# Variants of a helical minibinder against a toxin-antitoxin repressor

## The starting design

The starting design was an 88-residue minibinder that laid its second and third helices against the target, the cytotoxic translational repressor of a toxin-antitoxin stability system from Pseudomonadota. All structures and binding effects described here were computed, not measured.

Target sequence: MNLIIRALDVSSDRFKKALGKLPEGIKAQAKQALKDLLKHPQPGYLKLEKLKGYKRPDIYTIHFTGNNSHKISFEMSSDKAIMRNVGTHKLIDRNP

Starting binder sequence: MTLEEQYFLILREIEESGIPEEEILETLINEAKDIYRTIKRLEKEHKKEKAAENKKKAAELKDSVEVLQAVLQFFIDILRDILQELMQ

Folding the sequences together gives this model.
């Protein structure tokens, strides 16, 4: 799927705390993923998808590590992606 | 160069670039500014709690500051990369 994303909102304390605790190599890949999320179209490696079963808000995820071990979750407000959480695949599946 | 020096440097470089009307830069700059202000506030609180010998609260504040410093560094790096791309 493809989204028009023109801005990032990173004000969430939950997101910032999770981001700041990532190992440096994982953070570097997260940085690249956030930059790539702003591209139109988003690169396919991100595997951008909307999670089933979530409404108010709809929740989206991207993968950002080469082995798909880590994900970022976010919601949309107009063309702004509001970051929710970052972490391992299992963590994000349970706590988007 | 310290994190604080990098923060002020990237803001000055963006201002001097003359690049107008980039919503993405404005949004990220505002978030970086908010993070910086929060770090400064928590550093003051940490100093106060440490002087009062409130060890648990002081440790929690120190951890929070370190996490936010890592986040600020992350945003400085993104801002620098975006600025370089826009100046091409």
């Amino acid at each position: 799927m493809n989204l028009i994303i023109r801005a990032l909102d990173v004000s969430s304390d939950r997101f910032k705390k999770a981001l700041g605790k990532l190992p440096e190599g994982i953070k570097a890949q997260a940085k690249q993923a956030l930059k790539d999320l702003l591209k139109h179209p988003q690169p396919g490696y991100l595997k951008l998808e909307k999670l089933k079963g979530y409404k108010r808000p709809d929740i989206y995820t991207i993968h950002f590590t080469g082995n798909n071990s880590h994900k970022i979750s976010f919601e949309m407000s107009s063309d702004k992606a509001i970051m929710r959480n970052v972490g391992t695949h299992k963590l994000i599946d349970r706590n988007p | 160069m310290t994190l604080e020096e990098q923060y002020f440097l990237i803001l000055r470089e963006i201002e001097e670039s003359g690049i107008p009307e980039e919503e993405i830069l404005e949004t990220l700059i505002n978030e970086a500014k908010d993070i910086y202000r929060t770090i400064k506030r928590l550093e003051k609180e940490h100093k106060k709690e440490k002087a009062a010998e409130n060890k648990k609260k002081a440790a929690e504040l120190k951890d929070s500051v370190e996490v936010l410093q890592a986040v600020l560094q992350f945003f400085i790096d993104i801002l620098r990369d975006i600025l370089q791309e826009l100046m091409q």

The binder's helix 2 and the loop before it followed the target's strand and loop from Ala7 to Ser11. Binder Ile24, Thr27 and Leu28 met the strand, while Glu31 lay against target Val10 and Ser11, near Asp9.

Helix 3 covered the target's helical surface. Binder Val67, Ala70 and Val71 faced the stretch from Lys16 to Lys21, and Phe74 sat among target Leu19, Lys27, Ala30, Lys31 and Leu34. Binder Phe75 touched target Val10, and farther along, Ile78, Asp81 and Glu85 faced the target's Lys31 and Lys35. Each trial mutated the current lead, which at first was this design.

## Trial 1: Leu68→Tyr

Leu68→Tyr was predicted to be neutral, and the current lead stayed. The leucine had only grazed target Lys16, whereas the tyrosine rested on Lys17, and binder Glu23 gained a salt bridge to target Lys80. These additional contacts brought no evident advantage.

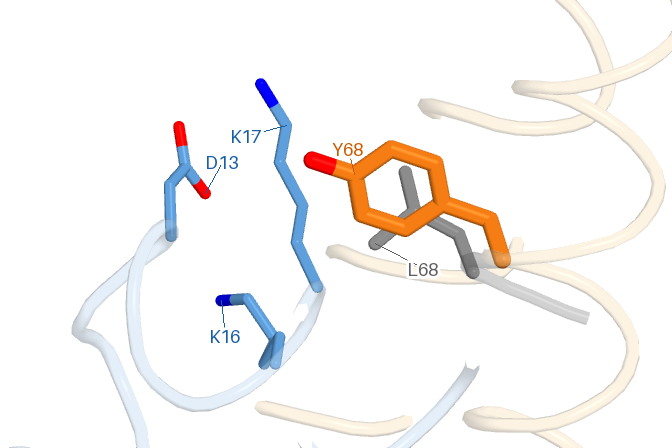
Leu68→Tyr is shown with the old side chain in gray, the new one in orange, and target Asp13, Lys16 and Lys17 in blue. Dashes in these pictures mark polar contacts in a single prediction; the text counts only contacts that most of the models share.

## Trial 2: Glu31→Lys

Glu31→Lys came out far behind in the prediction. The glutamate had sat near the like charge of target Asp9, so a positive residue might have seemed a natural match, yet the variant could not be placed reliably on the target. Charge alone was apparently not enough, and the long lysine may have fitted poorly against target Val10 and Ser11.

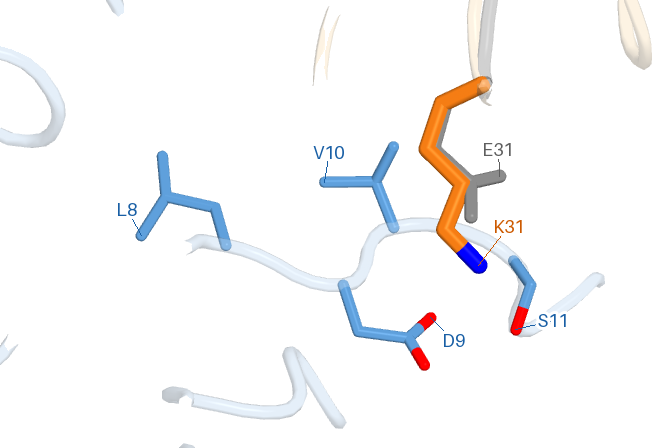
Glu31→Lys is overlaid on the earlier design's pose beside target Leu8, Asp9, Val10 and Ser11.

## Trial 3: Ala51→Lys/Val67→Ile/Asp81→Glu

Ala51→Lys/Val67→Ile/Asp81→Glu was expected to hurt binding. Binder position 51 had no stable contact in either form, and Glu81 kept the salt bridges to target Lys31 and Lys35. Ile67 touched target Gly20 and Lys21 where valine had touched Lys17 and Lys21. Such modest shifts did not clearly explain the setback.

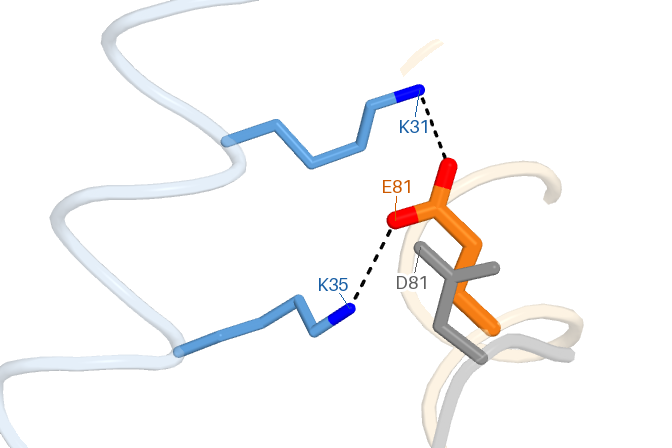
Asp81→Glu is shown with target Lys31 and Lys35.

## Trial 4: Asp34→Tyr/Leu68→Gln/Asp81→Glu

With Asp34→Tyr/Leu68→Gln/Asp81→Glu, the modelled interface deteriorated sharply. Binder Tyr34 only brushed target Lys16, and Gln68 lost the leucine's light touch on that residue. Glu81 now paired with target Lys35 but not Lys31, and binder Val67 left target Lys17. These losses may have outweighed contacts gained elsewhere, though no single mutation could be blamed.

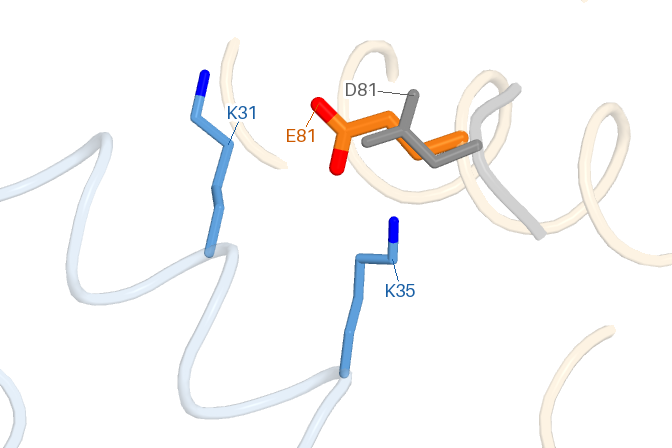
Target Lys31 and Lys35 are drawn beside the binder's Asp81→Glu.

## Trial 5: Val67→Gln

Val67→Gln was predicted to be strongly deleterious. Valine had nestled against target Lys17 and Lys21, while glutamine made only glancing contact with Lys17 and Gly20. Lysine has a hydrocarbon stem beneath its charged tip, and a compact nonpolar side chain probably suited those stems better than a flexible amide did.

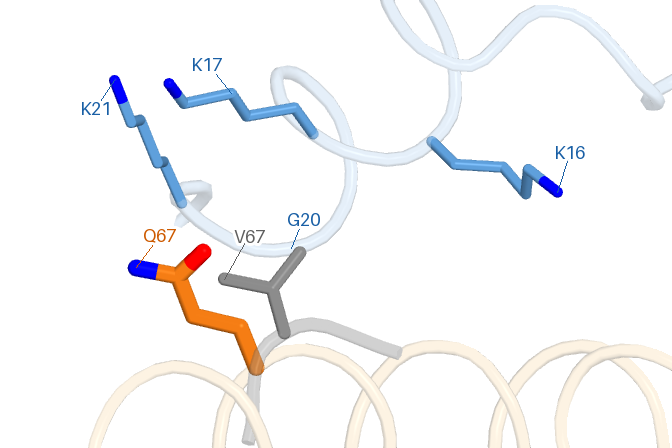
Val67→Gln is shown with target Lys16, Lys17, Gly20 and Lys21.

## Trial 6: Ile24→Ala/Val67→Ala/Phe75→Leu

The prediction put Ile24→Ala/Val67→Ala/Phe75→Leu far behind the current lead, and no dependable complex emerged. Ile24 had covered target Ala7 and Leu38, Val67 had met Lys17 and Lys21, and Phe75 had met Val10. Shrinking all three side chains plausibly removed too much nonpolar surface at once.

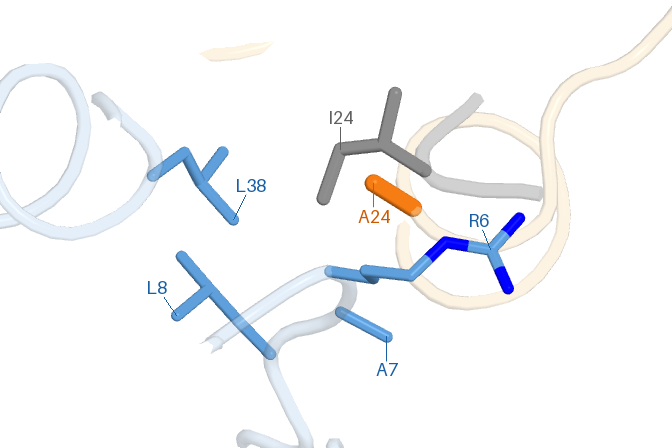
Ile24→Ala is shown with target Arg6, Ala7, Leu8 and Leu38.

## Trial 7: Ala70→Ser/Phe74→Met/Ile78→Met

Ala70→Ser/Phe74→Met/Ile78→Met was expected to hurt considerably. Ser70 exchanged a contact with target Gly20 for a hydrogen bond to Lys27. Of the phenylalanine's target partners, Met74 retained only Leu19 and Lys31, and Met78 skimmed target Lys31 and Leu34 where isoleucine had pressed on Lys31 and Lys35. The flexible methionines seemed to fill this surface less well.

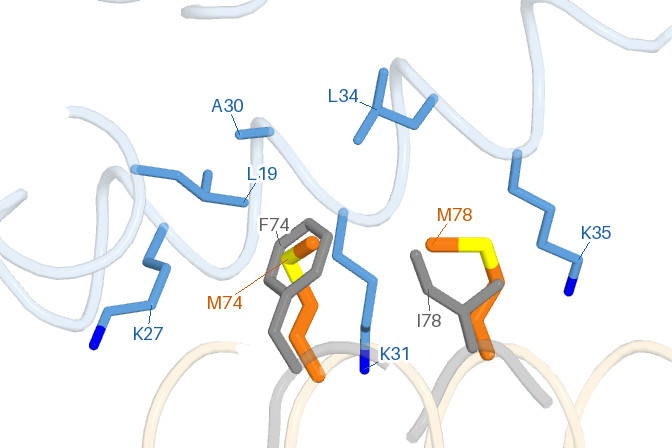
Phe74→Met/Ile78→Met is shown with target Leu19, Lys27, Ala30, Lys31, Leu34 and Lys35.

## Trial 8: Val67→Tyr/Phe75→Met/Asp77→Glu

Val67→Tyr/Phe75→Met/Asp77→Glu was predicted to be highly deleterious, leaving the binder's placement uncertain. Binder Asp77 had scarcely reached target Lys31, so the other mutations were likelier causes. Tyrosine may have been too bulky beside target Lys17 and Lys21, and methionine removed the ring that had rested on target Val10.

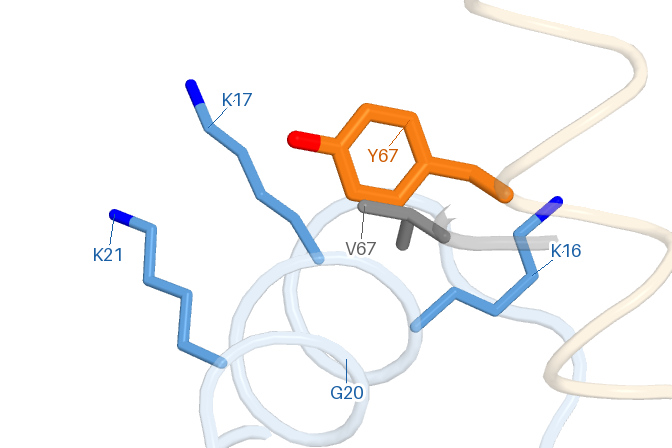
Val67→Tyr is shown with target Lys16, Lys17, Gly20 and Lys21.

## Trial 9: Thr27→Ile/Phe74→Pro/Asp81→Gln

Thr27→Ile/Phe74→Pro/Asp81→Gln fell far behind in the prediction and gave no trustworthy arrangement. Proline removed the ring seated by target Leu19 and Leu34 and, lacking a backbone amide hydrogen, probably disturbed helix 3. Neutral Gln81 could not form salt bridges to target Lys31 and Lys35. Any effect of replacing binder Thr27, beside target Ala7, could not be separated out.

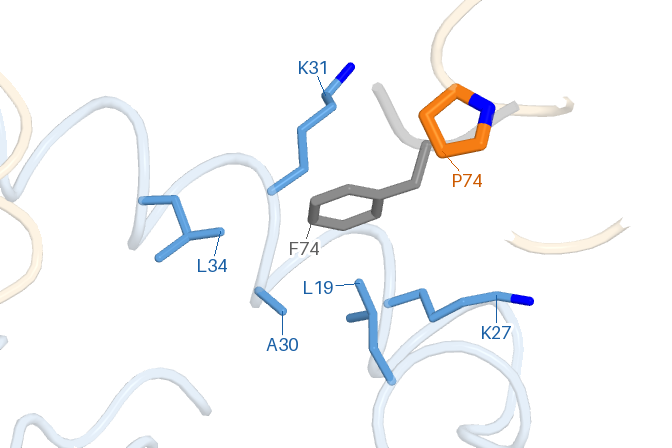
Phe74→Pro is overlaid on the earlier design's pose among target Leu19, Lys27, Ala30, Lys31 and Leu34.

## Trial 10: Glu31→Asn

With Glu31→Asn, the modelled interface improved greatly, and this variant became the current lead. Asparagine stayed against target Val10, formed a hydrogen bond to its backbone and removed the negative charge beside target Asp9. Binder Thr27, Val67 and Phe75 gained contacts with target Asp9, Gly20 and Leu19, respectively, although binder Asp81 lost its bridge to target Lys31.

Lysine had also removed the repulsion, yet fared badly. The benefit therefore probably depended on a short, neutral side chain that could bond to the target's backbone.

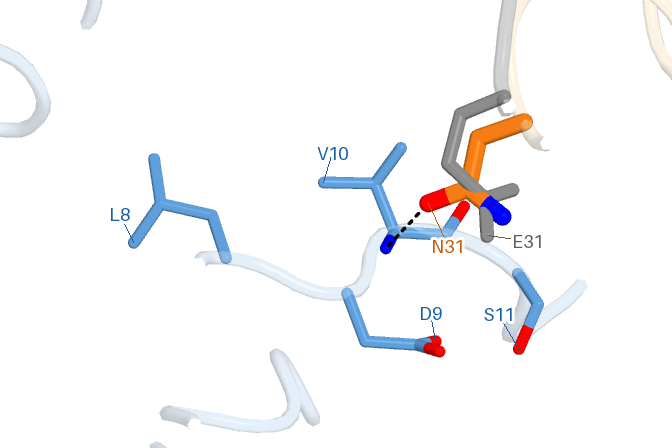
Glu31→Asn is shown with target Leu8, Asp9, Val10 and Ser11.

## Trial 11: Ile24→Leu/Phe74→Ala/Phe75→Trp

Ile24→Leu/Phe74→Ala/Phe75→Trp was expected to hurt severely, and no reliable binding mode was found. The swap at binder position 24, beside target Leu38, was chemically mild. Alanine, however, probably left the space around target Leu19, Ala30 and Leu34 unfilled, while tryptophan may have crowded the site where Phe75 had met target Val10, Leu19 and Leu34.

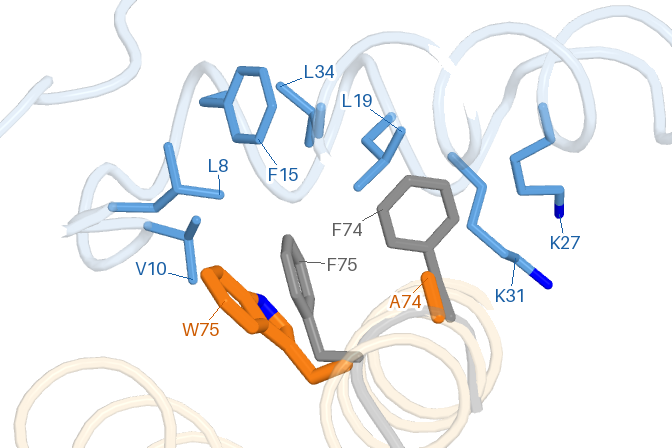
Phe74→Ala/Phe75→Trp is overlaid on the earlier design's pose with target Leu8, Val10, Phe15, Leu19, Lys27, Lys31 and Leu34.

## Trial 12: Ala70→Met

Ala70→Met made the modelled interface deteriorate markedly. Like the alanine in the current lead, methionine only grazed target Gly20 and Lys27. Meanwhile, binder Val67, Leu68 and Phe74 lost contact with target Lys21, Lys16 and Lys27, respectively. This suggested that the larger side chain propped helix 3 away from the target.

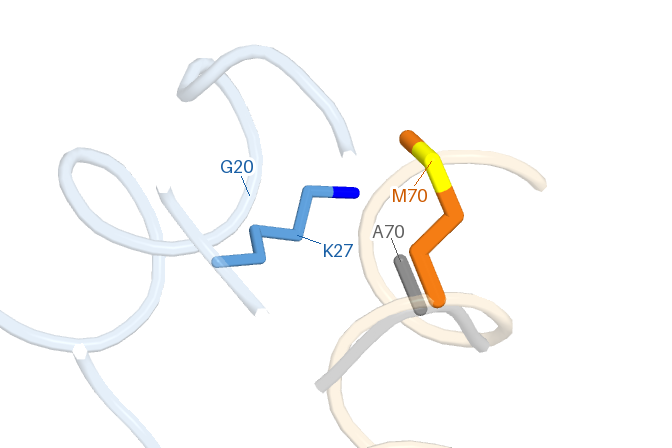
Ala70→Met is shown with target Gly20 and Lys27.

## Trial 13: Ala70→Leu

Ala70→Leu was predicted to be strongly deleterious, with no convincing fit to the target. The alanine had faced target Gly20, whose lack of a side chain allows helices to approach closely. Together with the methionine result, this implied little room for bulk at binder position 70.

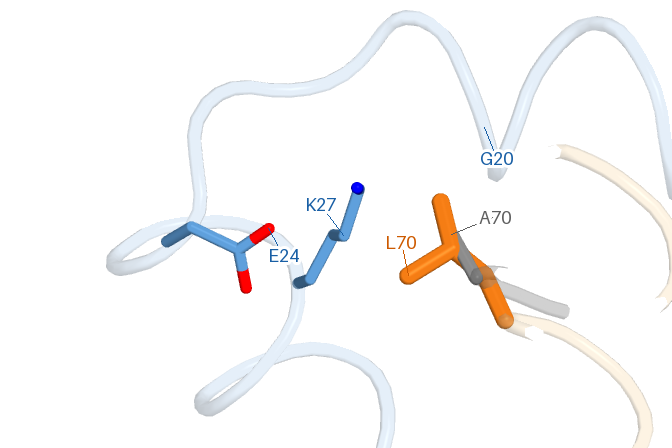
Ala70→Leu is shown with target Gly20, Glu24 and Lys27.

## Trial 14: Ile35→Met/Phe74→Trp/Ile78→Leu

Ile35→Met/Phe74→Trp/Ile78→Leu came out ahead in the prediction, and all three mutations joined Asn31 in the current lead. Met35 kept the contact with target Lys16. Trp74 retained the phenylalanine's partners and added a hydrogen bond to the backbone of target Lys27, while Leu78 held target Lys31 and Lys35 but released Leu34.

Binder Asp81 regained its bridge to target Lys31 as Asp77 lost contact there, and binder Phe75 left target Leu19 and Leu34. All three substitutions preserved nonpolar character, but none could be credited individually.

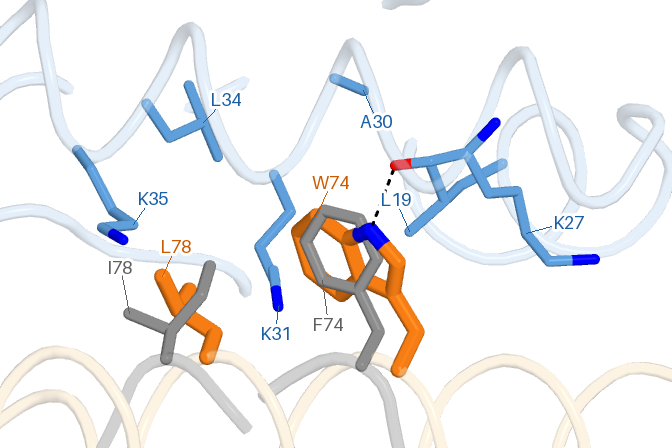
Phe74→Trp/Ile78→Leu is shown with target Leu19, Lys27, Ala30, Lys31, Leu34 and Lys35.

## Trial 15: Leu78→Lys/Asp81→Arg/Ile82→Glu

Leu78→Lys/Asp81→Arg/Ile82→Glu was expected to hurt greatly, and the complex could not be modelled with confidence. Binder Leu78 and Asp81 had both engaged target Lys31 and Lys35, whereas Ile82 had no lasting contact. Placing positive side chains opposite those lysines probably replaced packing and attraction with repulsion.

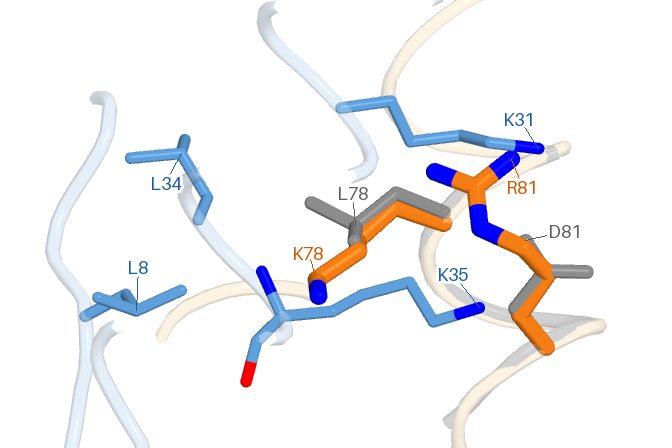
Leu78→Lys/Asp81→Arg is overlaid on the earlier design's pose with target Leu8, Lys31, Leu34 and Lys35.

## Trial 16: Leu25→Gln

Leu25→Gln came out about level in the prediction and was not carried forward. The leucine had made no consistent contact, while glutamine hydrogen-bonded to the backbone of target Arg6 and Leu8 and lay against Ala7 and Leu38. Helix 2 gained contacts too, but binder Glu23 moved away from target Ala7, Asp79 and Lys80, shedding a salt bridge along with a repulsion. The gains and losses may have cancelled.

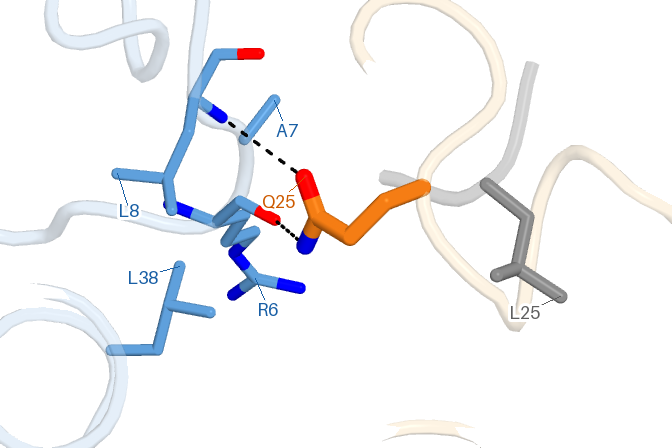
Leu25→Gln is shown with target Arg6, Ala7, Leu8 and Leu38.

## Trial 17: Asn31→His/Phe75→Tyr/Glu85→Asn

Asn31→His/Phe75→Tyr/Glu85→Asn was predicted to be severely deleterious and yielded no well-defined complex. Histidine may have been unable to reproduce the backbone bond to target Val10, and tyrosine brought a hydroxyl toward that residue's nonpolar side chain. Asn85 also lacked the charge that had paired with target Lys35. Any of these could have contributed.

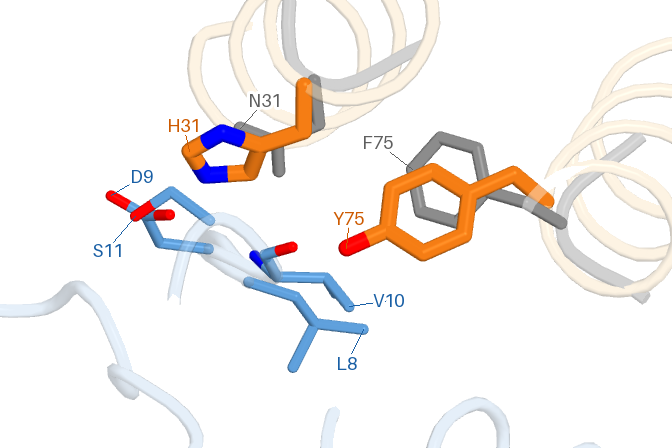
Asn31→His/Phe75→Tyr is overlaid on the earlier design's pose with target Leu8, Asp9, Val10 and Ser11.

## Trial 18: Leu9→Ala/Leu25→Gln/Trp74→Phe

Leu9→Ala/Leu25→Gln/Trp74→Phe was predicted to be beneficial and became the current lead. Binder position 9, in helix 1, had no stable target contact before or after. Gln25 again bonded to the backbone of target Arg6 and Leu8, with the same losses at binder Glu23. Phe74 kept the tryptophan's packing without its hydrogen bond, and binder Thr27, Leu28 and Phe75 picked up target Lys80, Val10 and Leu19, respectively.

Since Leu25→Gln alone had been neutral, the gain presumably involved the other mutations or the combination, but the contacts did not settle which. The tryptophan's hydrogen bond appeared dispensable.

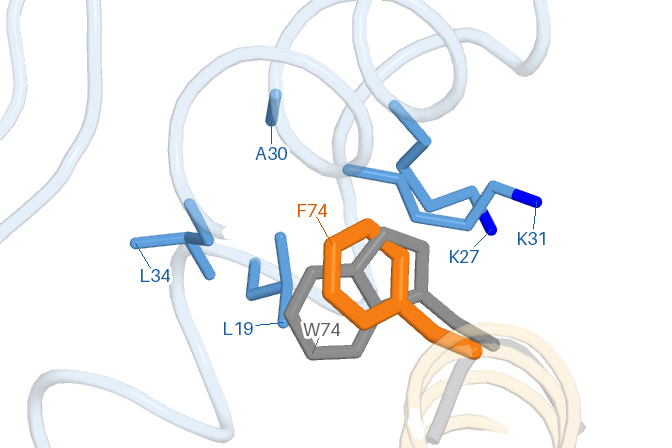
Trp74→Phe is shown with target Leu19, Lys27, Ala30, Lys31 and Leu34.

## The final design

The design from trial 18 was the best overall, coming out far ahead of the start with a confidently predicted interface. Its net changes were Leu9→Ala/Leu25→Gln/Glu31→Asn/Ile35→Met/Ile78→Leu.

Final binder sequence: MTLEEQYFAILREIEESGIPEEEIQETLINNAKDMYRTIKRLEKEHKKEKAAENKKKAAELKDSVEVLQAVLQFFIDLLRDILQELMQ

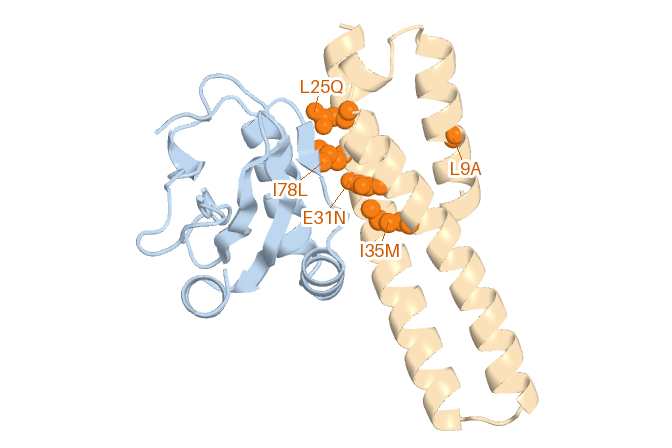
The whole final complex is shown with the target in pale blue, the binder in pale orange and the side chains that differ from the start as orange spheres.

## What this target wants from a binder

Along the target's strand and adjoining loop, the predictions favored neutral amides that bonded to the backbone. Binder Asn31, opposite target Val10, had the clearest support, far surpassing both glutamate and lysine. Binder Gln25 made similar bonds, though it offered no advantage alone.

At the center, the favored designs carried an aromatic ring at binder position 74, either phenylalanine or tryptophan, supported by Phe75 and a branched nonpolar residue at 78. They kept a compact valine at 67, a small alanine at 70 and a nonpolar side chain at 35 against target Lys16. Acidic residues at binder positions 81 and 85 complemented target Lys31 and Lys35.

Single mutations argued against lysine at binder position 31, glutamine at 67 and bulk at 70. Less directly, combined mutations argued against losing the ring at 74, replacing Phe75, neutralizing the acids at 81 and 85, or setting positive charges opposite the target's Lys31 and Lys35.